Designing an antibody Fv against a HicB-like antitoxin

A phenylalanine on a strand, with acidic helix and loop residues nearby, marks this site on a HicB-like antitoxin domain-containing protein from Sphingomonadaceae. All structures and binding outcomes here come from computation, not measurement.

Target: MTHYIGVVHKDADSSYGIAFPDLPGCFSAGESLAELERNAIEALELFLDGEDVEAFPASDMTDIRAGLPEDDQGAMLMAVPFVRSGGRTVRVNFTVDAATLAAIDAAAKRRKLSRSAFLVSAAHNEMSGAH

Starting Fv: VH: QVQLQESGPGLVKPSETLSLTCSVSGGEESKHRRTWIRQPPGKGLEWVGYIINERIKLYNPSLKSRITISVAPSKNHFSLELTSMTAADTAVYYCARIPLRQEGGRNYWGQGTLVTVSS VL: DIVMTQSPVSLPVTPGEPASISCNSSQSLSYSSGKTRLDWYLQKPGQSPKLMIYLTSERAFGVPDRFSGSGSGTDFTLKISRVEAEDVGVYYCMQMTFAPFTFGPGTRVDIK

Predicted complex (target, then binder):
Amino acid sequence: MTHYIGVVHKDADSSYGIAFPDLPGCFSAGESLAELERNAIEALELFLDGEDVEAFPASDMTDIRAGLPEDDQGAMLMAVPFVRSGGRTVRVNFTVDAATLAAIDAAAKRRKLSRSAFLVSAAHNEMSGAH
Amino acid sequence: QVQLQESGPGLVKPSETLSLTCSVSGGEESKHRRTWIRQPPGKGLEWVGYIINERIKLYNPSLKSRITISVAPSKNHFSLELTSMTAADTAVYYCARIPLRQEGGRNYWGQGTLVTVSS
Amino acid sequence: DIVMTQSPVSLPVTPGEPASISCNSSQSLSYSSGKTRLDWYLQKPGQSPKLMIYLTSERAFGVPDRFSGSGSGTDFTLKISRVEAEDVGVYYCMQMTFAPFTFGPGTRVDIK
């Protein structure tokens, strides 16, 4: 499992922020370190979606620290796992009562999503601990 | 082509909340920064923040406690709410769509909407 | 926050002559060997900003060859090889390397 090293910042009046030197332009934020980590995992998934991970080599923590600007030398570093959300679609079946299915389809339609896309999105949100 | 258009009130009273909406037409979604940028009259540009999805957002710390950026479930519009408005918040507000990895050399901007804070 | 500066503040030009605009950051914008996330925008009078250069040196879609960008670390330059009347406006650099993203104060290019 590949881990990317994130550089964590917190201003006095702000939430936590994280940036990834090996992934220029990949940022996330959170109100706590736990939320930051969950959000950062998703940010990596979005940034690397459709990419070959070997095109973005992960540096170790020592190399990241050595390359930081002087003002950031005291920053907290966080190793964030890259979890590839599957490159192959697998067909699944489940049983649900008709009223619940209608509610699912109505919610999906309001978001302009297919049933499958809505269900995958909802499951992902629940697994990330966002409530 | 992707087109963006800001909408909302042009006049806001001090201490009230600004609410702006950016309507987006003609585009695939998911990997874009749905961004707000503002420009006080006769001055430079200031980044307000962006949203990619409900969990991935980034706000300018100078405004952080006052900003809420959200995206509609349909992803055909996104919004800015800025609380406790003062005269310093008078500006042209732009919405923009900026690619996550900045590939392809294309950003999309709205035409801008002037918001004036006055009694 | 990364403070961006630009020089000159105002640049009067004669059509057909070259122009050069500098942008400097308060700290290095380099993390790795990849291209630096430093963009240039042109705001023509009465219009929204338009992306001209991204990733330091890449021309945005539809931008003429006369525009070029260069730089690294803290020092970045936008060059126009032969200024045309349509190039008038305020040029802003913007860094997207560190949050919060910050713009330079602008360089006004006018025909003299």
């Amino acid at each position: 499992m590949t881990h990317y090293i994130g550089v964590v910042h917190k201003d006095a009046d702000s939430s936590y922020g994280i940036a990834f030197p090996d992934l220029p332009g990949c940022f996330s934020a959170g109100e706590s370190l736990a939320e930051l980590e969950r959000n950062a995992i998703e940010a990596l998934e979005l940034f690397l979606d459709g990419e070959d991970v070997e095109a973005f080599p992960a540096s170790d923590m020592t190399d990241i620290r050595a390359g930081l600007p002087e003002d950031d030398q005291g920053a907290m570093l966080m190793a964030v796992p890259f979890v590839r959300s599957g490159g192959r679609t697998v067909r699944v079946n489940f049983t649900v009562d008709a009223a619940t299915l209608a509610a699912i389809d109505a919610a999906a339609k309001r978001r302009k999503l297919s049933r499958s896309a809505f269900l995958v999105s909802a499951a992902h949100n629940e697994m990330s601990g966002a409530h | 082509q992707v087109q963006l258009q800001e909408s909302g009130p042009g006049l806001v009273k001090p201490s009230e909340t600004l609410s702006l909406t950016c309507s987006v037409s003609g585009g695939e979604e998911s990997k874009h920064r749905r961004t707000w940028i503002r420009q006080p009259p006769g001055k430079g540009l200031e980044w307000v923040g962006y949203i990619i999805n409900e969990r991935i957002k980034l706000y300018n710390p100078s405004l952080k406690s006052r900003i809420t950026i959200s995206v509609a479930p349909s992803k055909n519009h996104f919004s800015l709410e800025l609380t406790s408005m003062t005269a310093a918040d008078t500006a042209v507000y732009y919405c923009a769509r900026i690619p996550l990895r900045q590939e392809g050399g294309r950003n999309y901007w709205g035409q801008g909407t002037l918001v004036t804070v006055s009694s | 926050d990364i403070v961006m500066t630009q020089s000159p503040v105002s640049l009067p030009v004669t059509p057909g002559e070259p122009a050069s605009i500098s942008c400097n950051s308060s700290q290095s914008l380099s993390y790795s060997s990849g291209k630096t996330r430093l963009d240039w925008y042109l705001q023509k009078p009465g219009q929204s900003p338009k992306l001209m250069i991204y990733l330091t040196s890449e021309r945005a879609f539809g931008v003429p060859d006369r525009f070029s960008g260069s730089g690294s670390g803290t020092d970045f330059t936008l060059k126009i090889s032969r200024v045309e009347a349509e190039d008038v406006g305020v040029y802003y650099c913007m860094q997207m390397t560190f949050a919060p993203f910050t713009f330079g104060p602008g360089t006004r290019v006018d025909i003299k």

Binder residues carry HC (heavy chain) or LC (light chain), and residues without a prefix are the target's. Numbering runs sequentially along each chain, not by an antibody scheme. Each trial edits the parent, the best design so far.

Trial 1. The edits are HC R55E, HC R101F and LC S28R. The old arginines form salt bridges with the target's E42 and E51, respectively, while the serine has no steady contact. How does the variant compare with the parent? Prediction: it binds far worse. No reliable pose emerges. Placing a glutamate near E42 plausibly causes repulsion, though no edit is isolated.

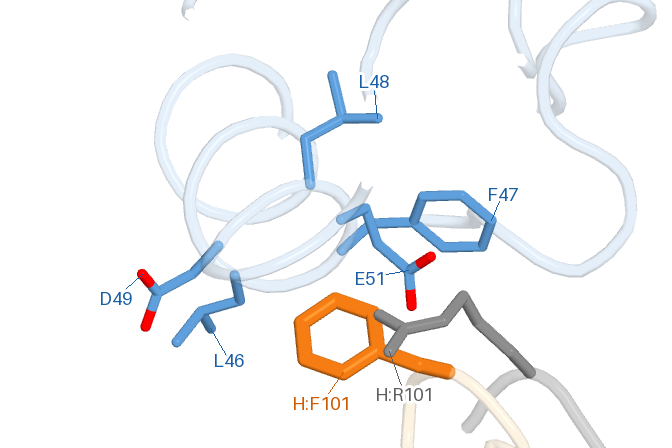
HC R101F beside the target's F47, D49 and E51, with the old side chain gray, the new one orange and target residues blue. Each close-up shows one of several predicted models, with close polar atoms joined by dashes; the text follows the consensus of the predictions, so the two can differ.

Trial 2. LC F98R replaces a CDR-L3 ring resting against P69. Does it strengthen the hold on the target? Prediction: no, binding stays roughly where it was. The arginine hydrogen-bonds to H9 and pairs with D72, perhaps just offsetting the lost packing. The parent stays.

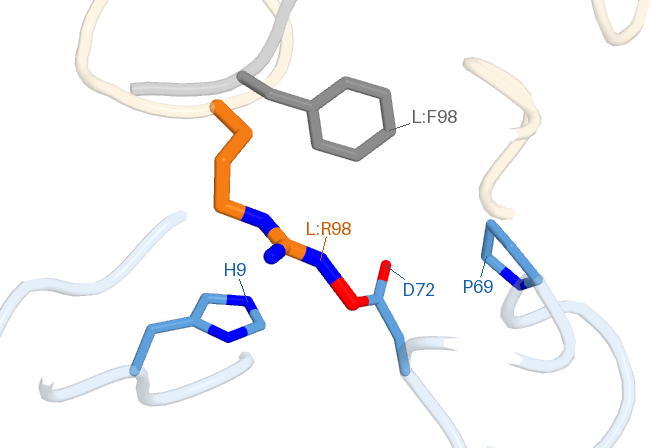
LC F98R with the target's H9, P69 and D72.

Trial 3. HC R55L, LC Y31W and LC F98G alter the arginine paired with E42, a tyrosine against P21, L68 and P69, and the ring on P69. Is this an improvement or a regression? Prediction: a regression. The tryptophan meets H9 and P69, and the glycine only grazes F27. The leucine still touches E42, but the salt bridge disappears, as does HC N53's hydrogen bond to E42. Those polar losses may explain the decline.

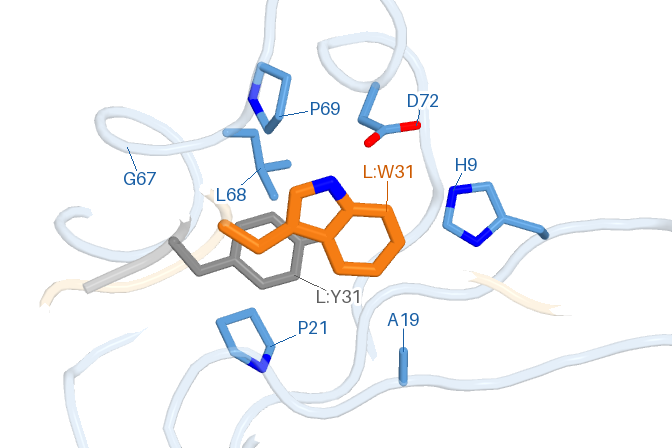
LC Y31W among the target's H9, P21, L68 and P69.

Trial 4. HC N53F changes a CDR-H2 asparagine that hydrogen-bonds to E42. How does binding compare with the parent's? Prediction: it is far worse. The model cannot place the binder with confidence. A phenyl ring offers the carboxylate no hydrogen bond and may be too bulky here.

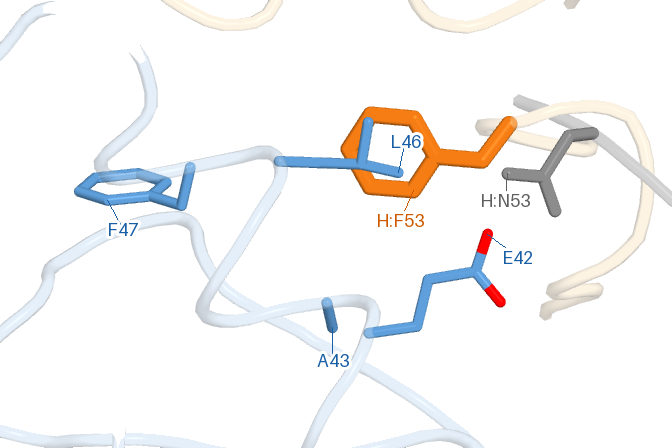
HC N53F near the target's E42 and L46, with the variant laid onto the earlier pose.

Trial 5. HC Y50W, HC I56W and LC Y31D come together. The old residues, in turn, brush F27, pack against N39, E42 and A43, and lie on P21, L68 and P69. Do the edits strengthen binding? Prediction: no, it gets much weaker. No dependable pose remains. The tryptophans may crowd the interface, or the aspartate may suit its nonpolar surroundings poorly.

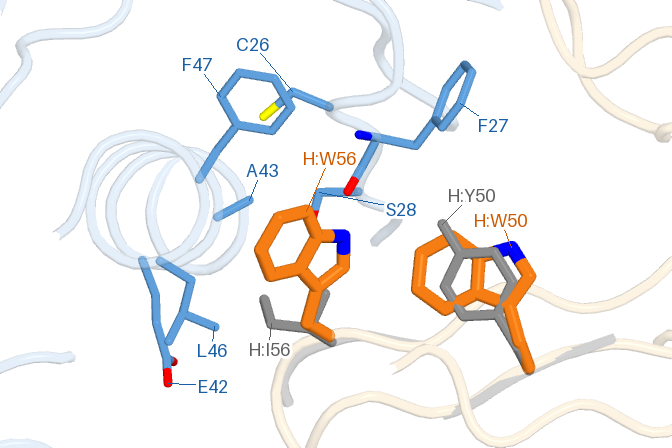
HC I56W and HC Y50W near the target's F27, E42 and A43, with the variant laid onto the earlier pose.

Trial 6. HC N53H puts histidine in place of the asparagine bonded to E42. Is it an improvement or a regression? Prediction: a large regression. The pose is again uncertain. Histidine can donate a hydrogen bond, so the two ring substitutions together suggest that size and geometry matter here.

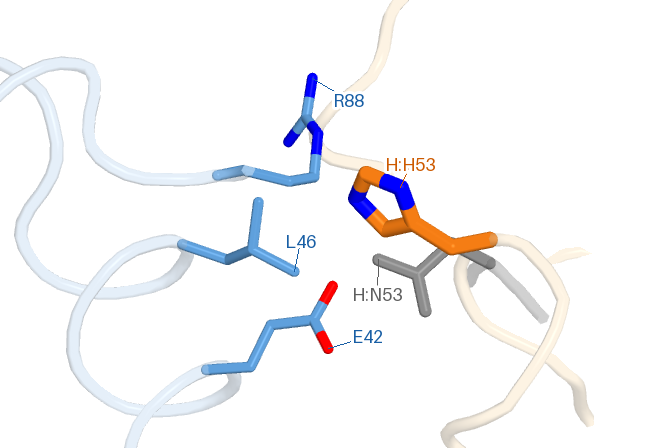
HC N53H with the target's E42, L46 and R88.

Trial 7. LC A99M lengthens a CDR-L3 side chain that scarcely reaches F27. How does the variant compare with the parent? Prediction: it binds better. Methionine packs against F27, and HC L58 gains contact with S28. The flexible nonpolar chain probably fills space that alanine leaves empty. This design becomes the parent.

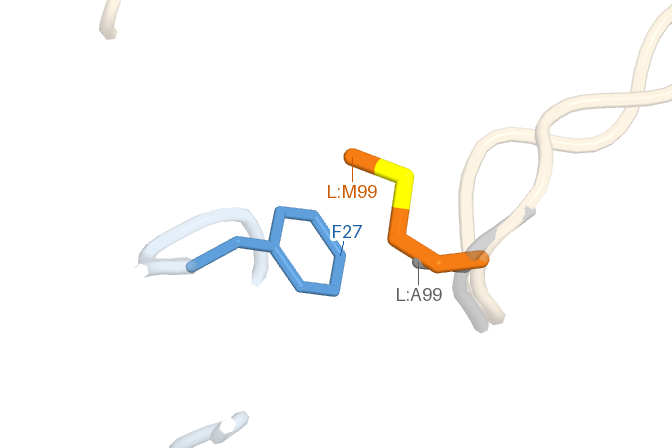
LC A99M beside the target's F27.

Trial 8. HC K31N removes a CDR-H1 lysine's salt bridge with D49. Does it strengthen the hold? Prediction: no, binding is about the same. Asparagine only skims L46 and D49, so the bridge seems to add little, perhaps because water competes for both charges. The parent stays.

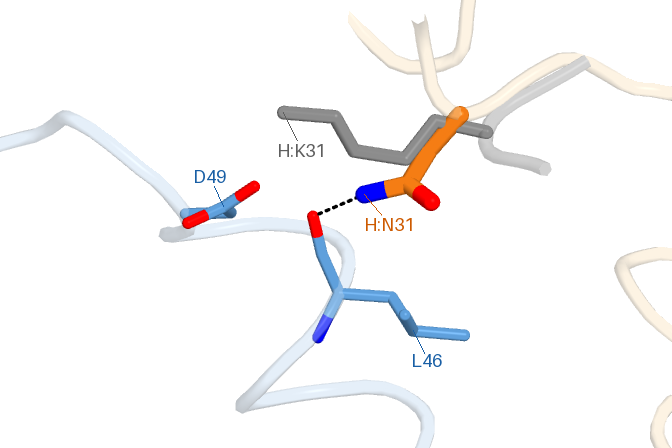
HC K31N with the target's L46 and D49.

Trial 9. HC I56T, HC L100F and LC F101H change residues packed, in turn, on E42 and A43, on L46 and F47, and on F27. Is the variant an improvement or a regression? Prediction: a large regression. It has no trustworthy pose. Two nonpolar contacts turn more polar and another grows bulkier, and any of these could be responsible.

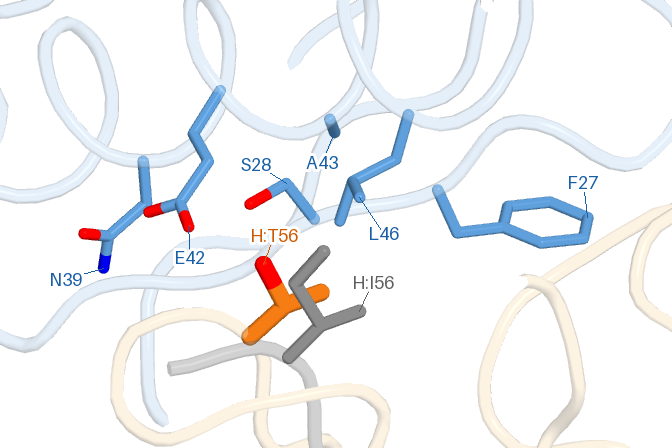
HC I56T near the target's N39, E42 and A43.

Trial 10. The edits are LC Y31F, LC S32F and LC P100H. The tyrosine touches P21 and P69, the serine touches P21, and the proline has no steady partner. How does binding compare with the parent's? Prediction: it is better. LC F31 adds G67 and L68, LC F32 spreads over A19, F20, P21 and P24, and LC H100 grazes D11. LC S33 also bonds to the backbone of P21. Covering more of this nonpolar patch probably helps, though the credit cannot be divided. All three edits carry forward.

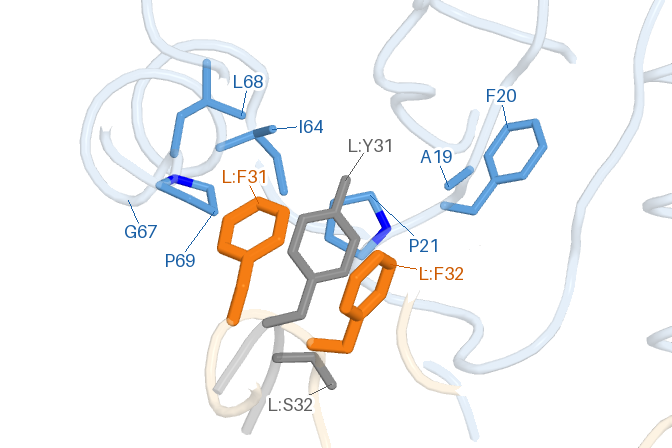
LC Y31F and LC S32F among the target's A19, F20, P21, G67, L68 and P69.

Trial 11. HC R101L, LC R37M and LC F101W replace an arginine bonded to E51 and the F47 backbone, an arginine against P24 and G25, and a ring on F27. Do they strengthen binding? Prediction: no, it stays roughly level. The leucine packs on F47, E51 and F56, the methionine keeps P24 and G25, and the tryptophan finds no steady contact. HC K31 takes over the bonds to E51 and F47, which may cushion the loss. The parent stays.

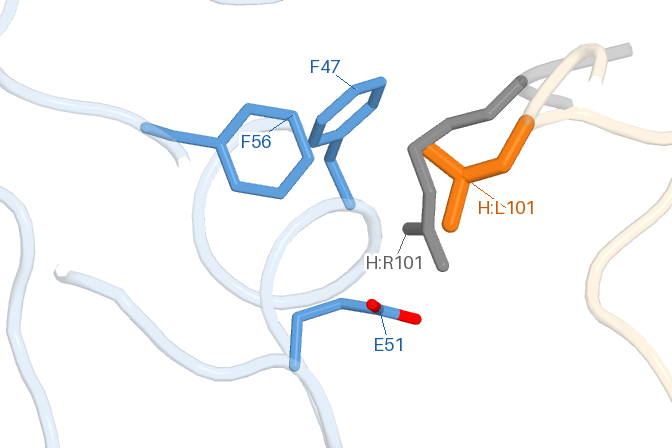
HC R101L with the target's F47, E51 and F56, with the old binder laid onto the new pose.

Trial 12. HC I52L, HC L58I and LC F31P alter residues that, in turn, brush L46, pack on F27 and S28, and cover P21 and G67 through P69. Is this an improvement or a regression? Prediction: an improvement. HC L52 still just brushes L46, while HC I58 lies on S28 and A29. The proline has no steady contact, and LC F32 trades A19, F20 and P24 for I64 and G67. Proline may reshape CDR-L1, but the contacts do not clearly explain the gain. This design becomes the parent.

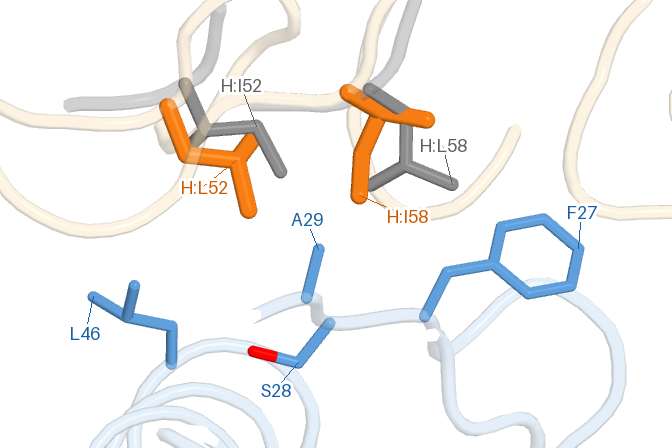
HC L58I and HC I52L with the target's F27, S28, A29 and L46.

Trial 13. LC M99F swaps the methionine lying on G17 and F27 for a ring. How does the variant compare with the parent? Prediction: it binds worse. Phenylalanine keeps those contacts and adds H9, so the contacts alone do not account for the drop. A rigid ring may fit less comfortably than a flexible chain.

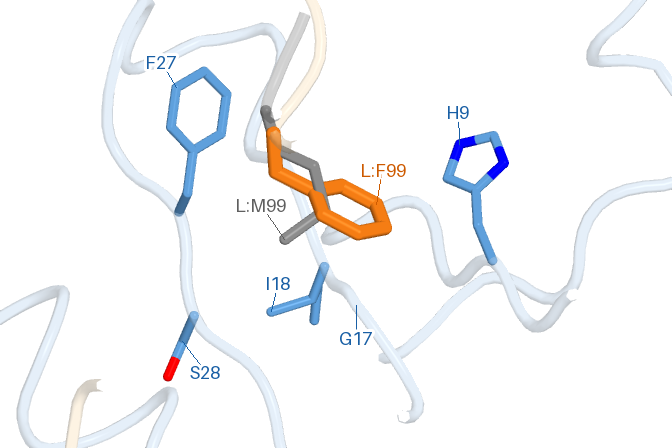
LC M99F beside the target's H9, G17 and F27.

Trial 14. HC L52F, HC I56D and HC L100Q change the leucine grazing L46, the isoleucine on E42 and A43, and the leucine on L46 and F47. Do they strengthen the hold? Prediction: no, binding gets much weaker. The pose shifts, with the phenylalanine on L46, the aspartate hydrogen-bonded to S28 and N39, and the glutamine bonded to the F47 backbone. These bonds apparently fail to replace the aliphatic packing, and aspartate brings negative charge to an acidic region.

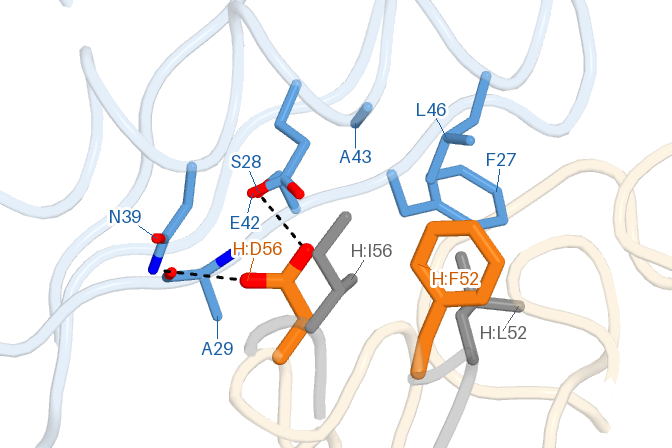
HC I56D and HC L52F near the target's S28, N39, E42 and L46.

Trial 15. The edits are HC R33M, LC S33Y and LC M96W. The arginine hydrogen-bonds to the G25 backbone, the serine skims P21, D22 and P24, and the methionine skims F27. Is the variant an improvement or a regression? Prediction: a large regression. The tyrosine packs on P21 and P24 and the tryptophan on F27, but HC M33 merely brushes F27. The G25 bond goes, as do those from HC R55 and HC R101 to the target's backbone. Lost anchoring or added bulk could be the cause.

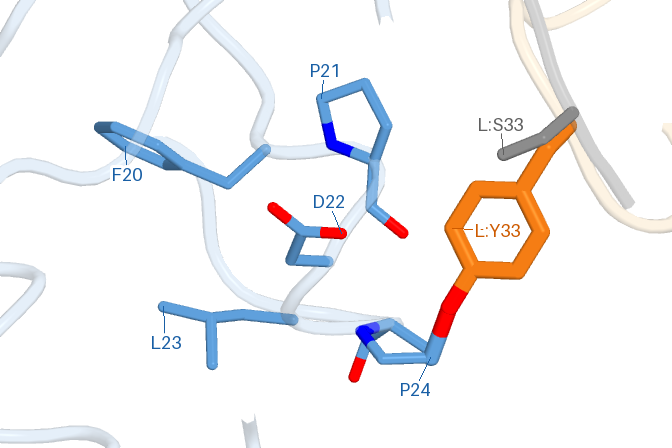
LC S33Y near the target's P21, D22 and P24, with the old binder laid onto the new pose.

The best design is that of trial 12, carrying HC I52L and L58I with LC Y31P, S32F, A99M and P100H. It is predicted to bind far better than the start, with a confidently modelled interface.

Final Fv: VH: QVQLQESGPGLVKPSETLSLTCSVSGGEESKHRRTWIRQPPGKGLEWVGYILNERIKIYNPSLKSRITISVAPSKNHFSLELTSMTAADTAVYYCARIPLRQEGGRNYWGQGTLVTVSS VL: DIVMTQSPVSLPVTPGEPASISCNSSQSLSPFSGKTRLDWYLQKPGQSPKLMIYLTSERAFGVPDRFSGSGSGTDFTLKISRVEAEDVGVYYCMQMTFMHFTFGPGTRVDIK

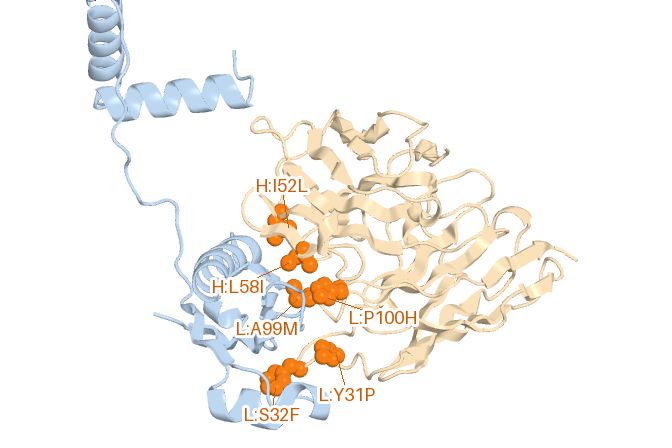
The final complex, with the target pale blue, the binder pale orange and side chains that differ from the start as orange spheres.

What does this target want? The predictions favor nonpolar cover around F27, with flexible methionine at LC 99 preferred to alanine or phenylalanine. LC F101 also rests there, HC I58 covers S28 and A29, and a ring at LC 32 lies between P21 and the helix bearing I64. They favor keeping the compact HC N53 and positive HC R55 at E42, HC R33 at the G25 backbone, and aliphatic HC I56 and HC L100 against the A43 to F47 stretch. Of these polar and aliphatic anchors, only HC N53 is tested alone. LC 98 and HC 31 appear tolerant, as does HC 101 when another residue can pair with E51.

The predictions argue against rings at HC 53 and, less firmly, against negative charge near E42 or polar or bulky replacements at HC 56 and HC 100. Extra contacts alone do not guarantee better predicted binding.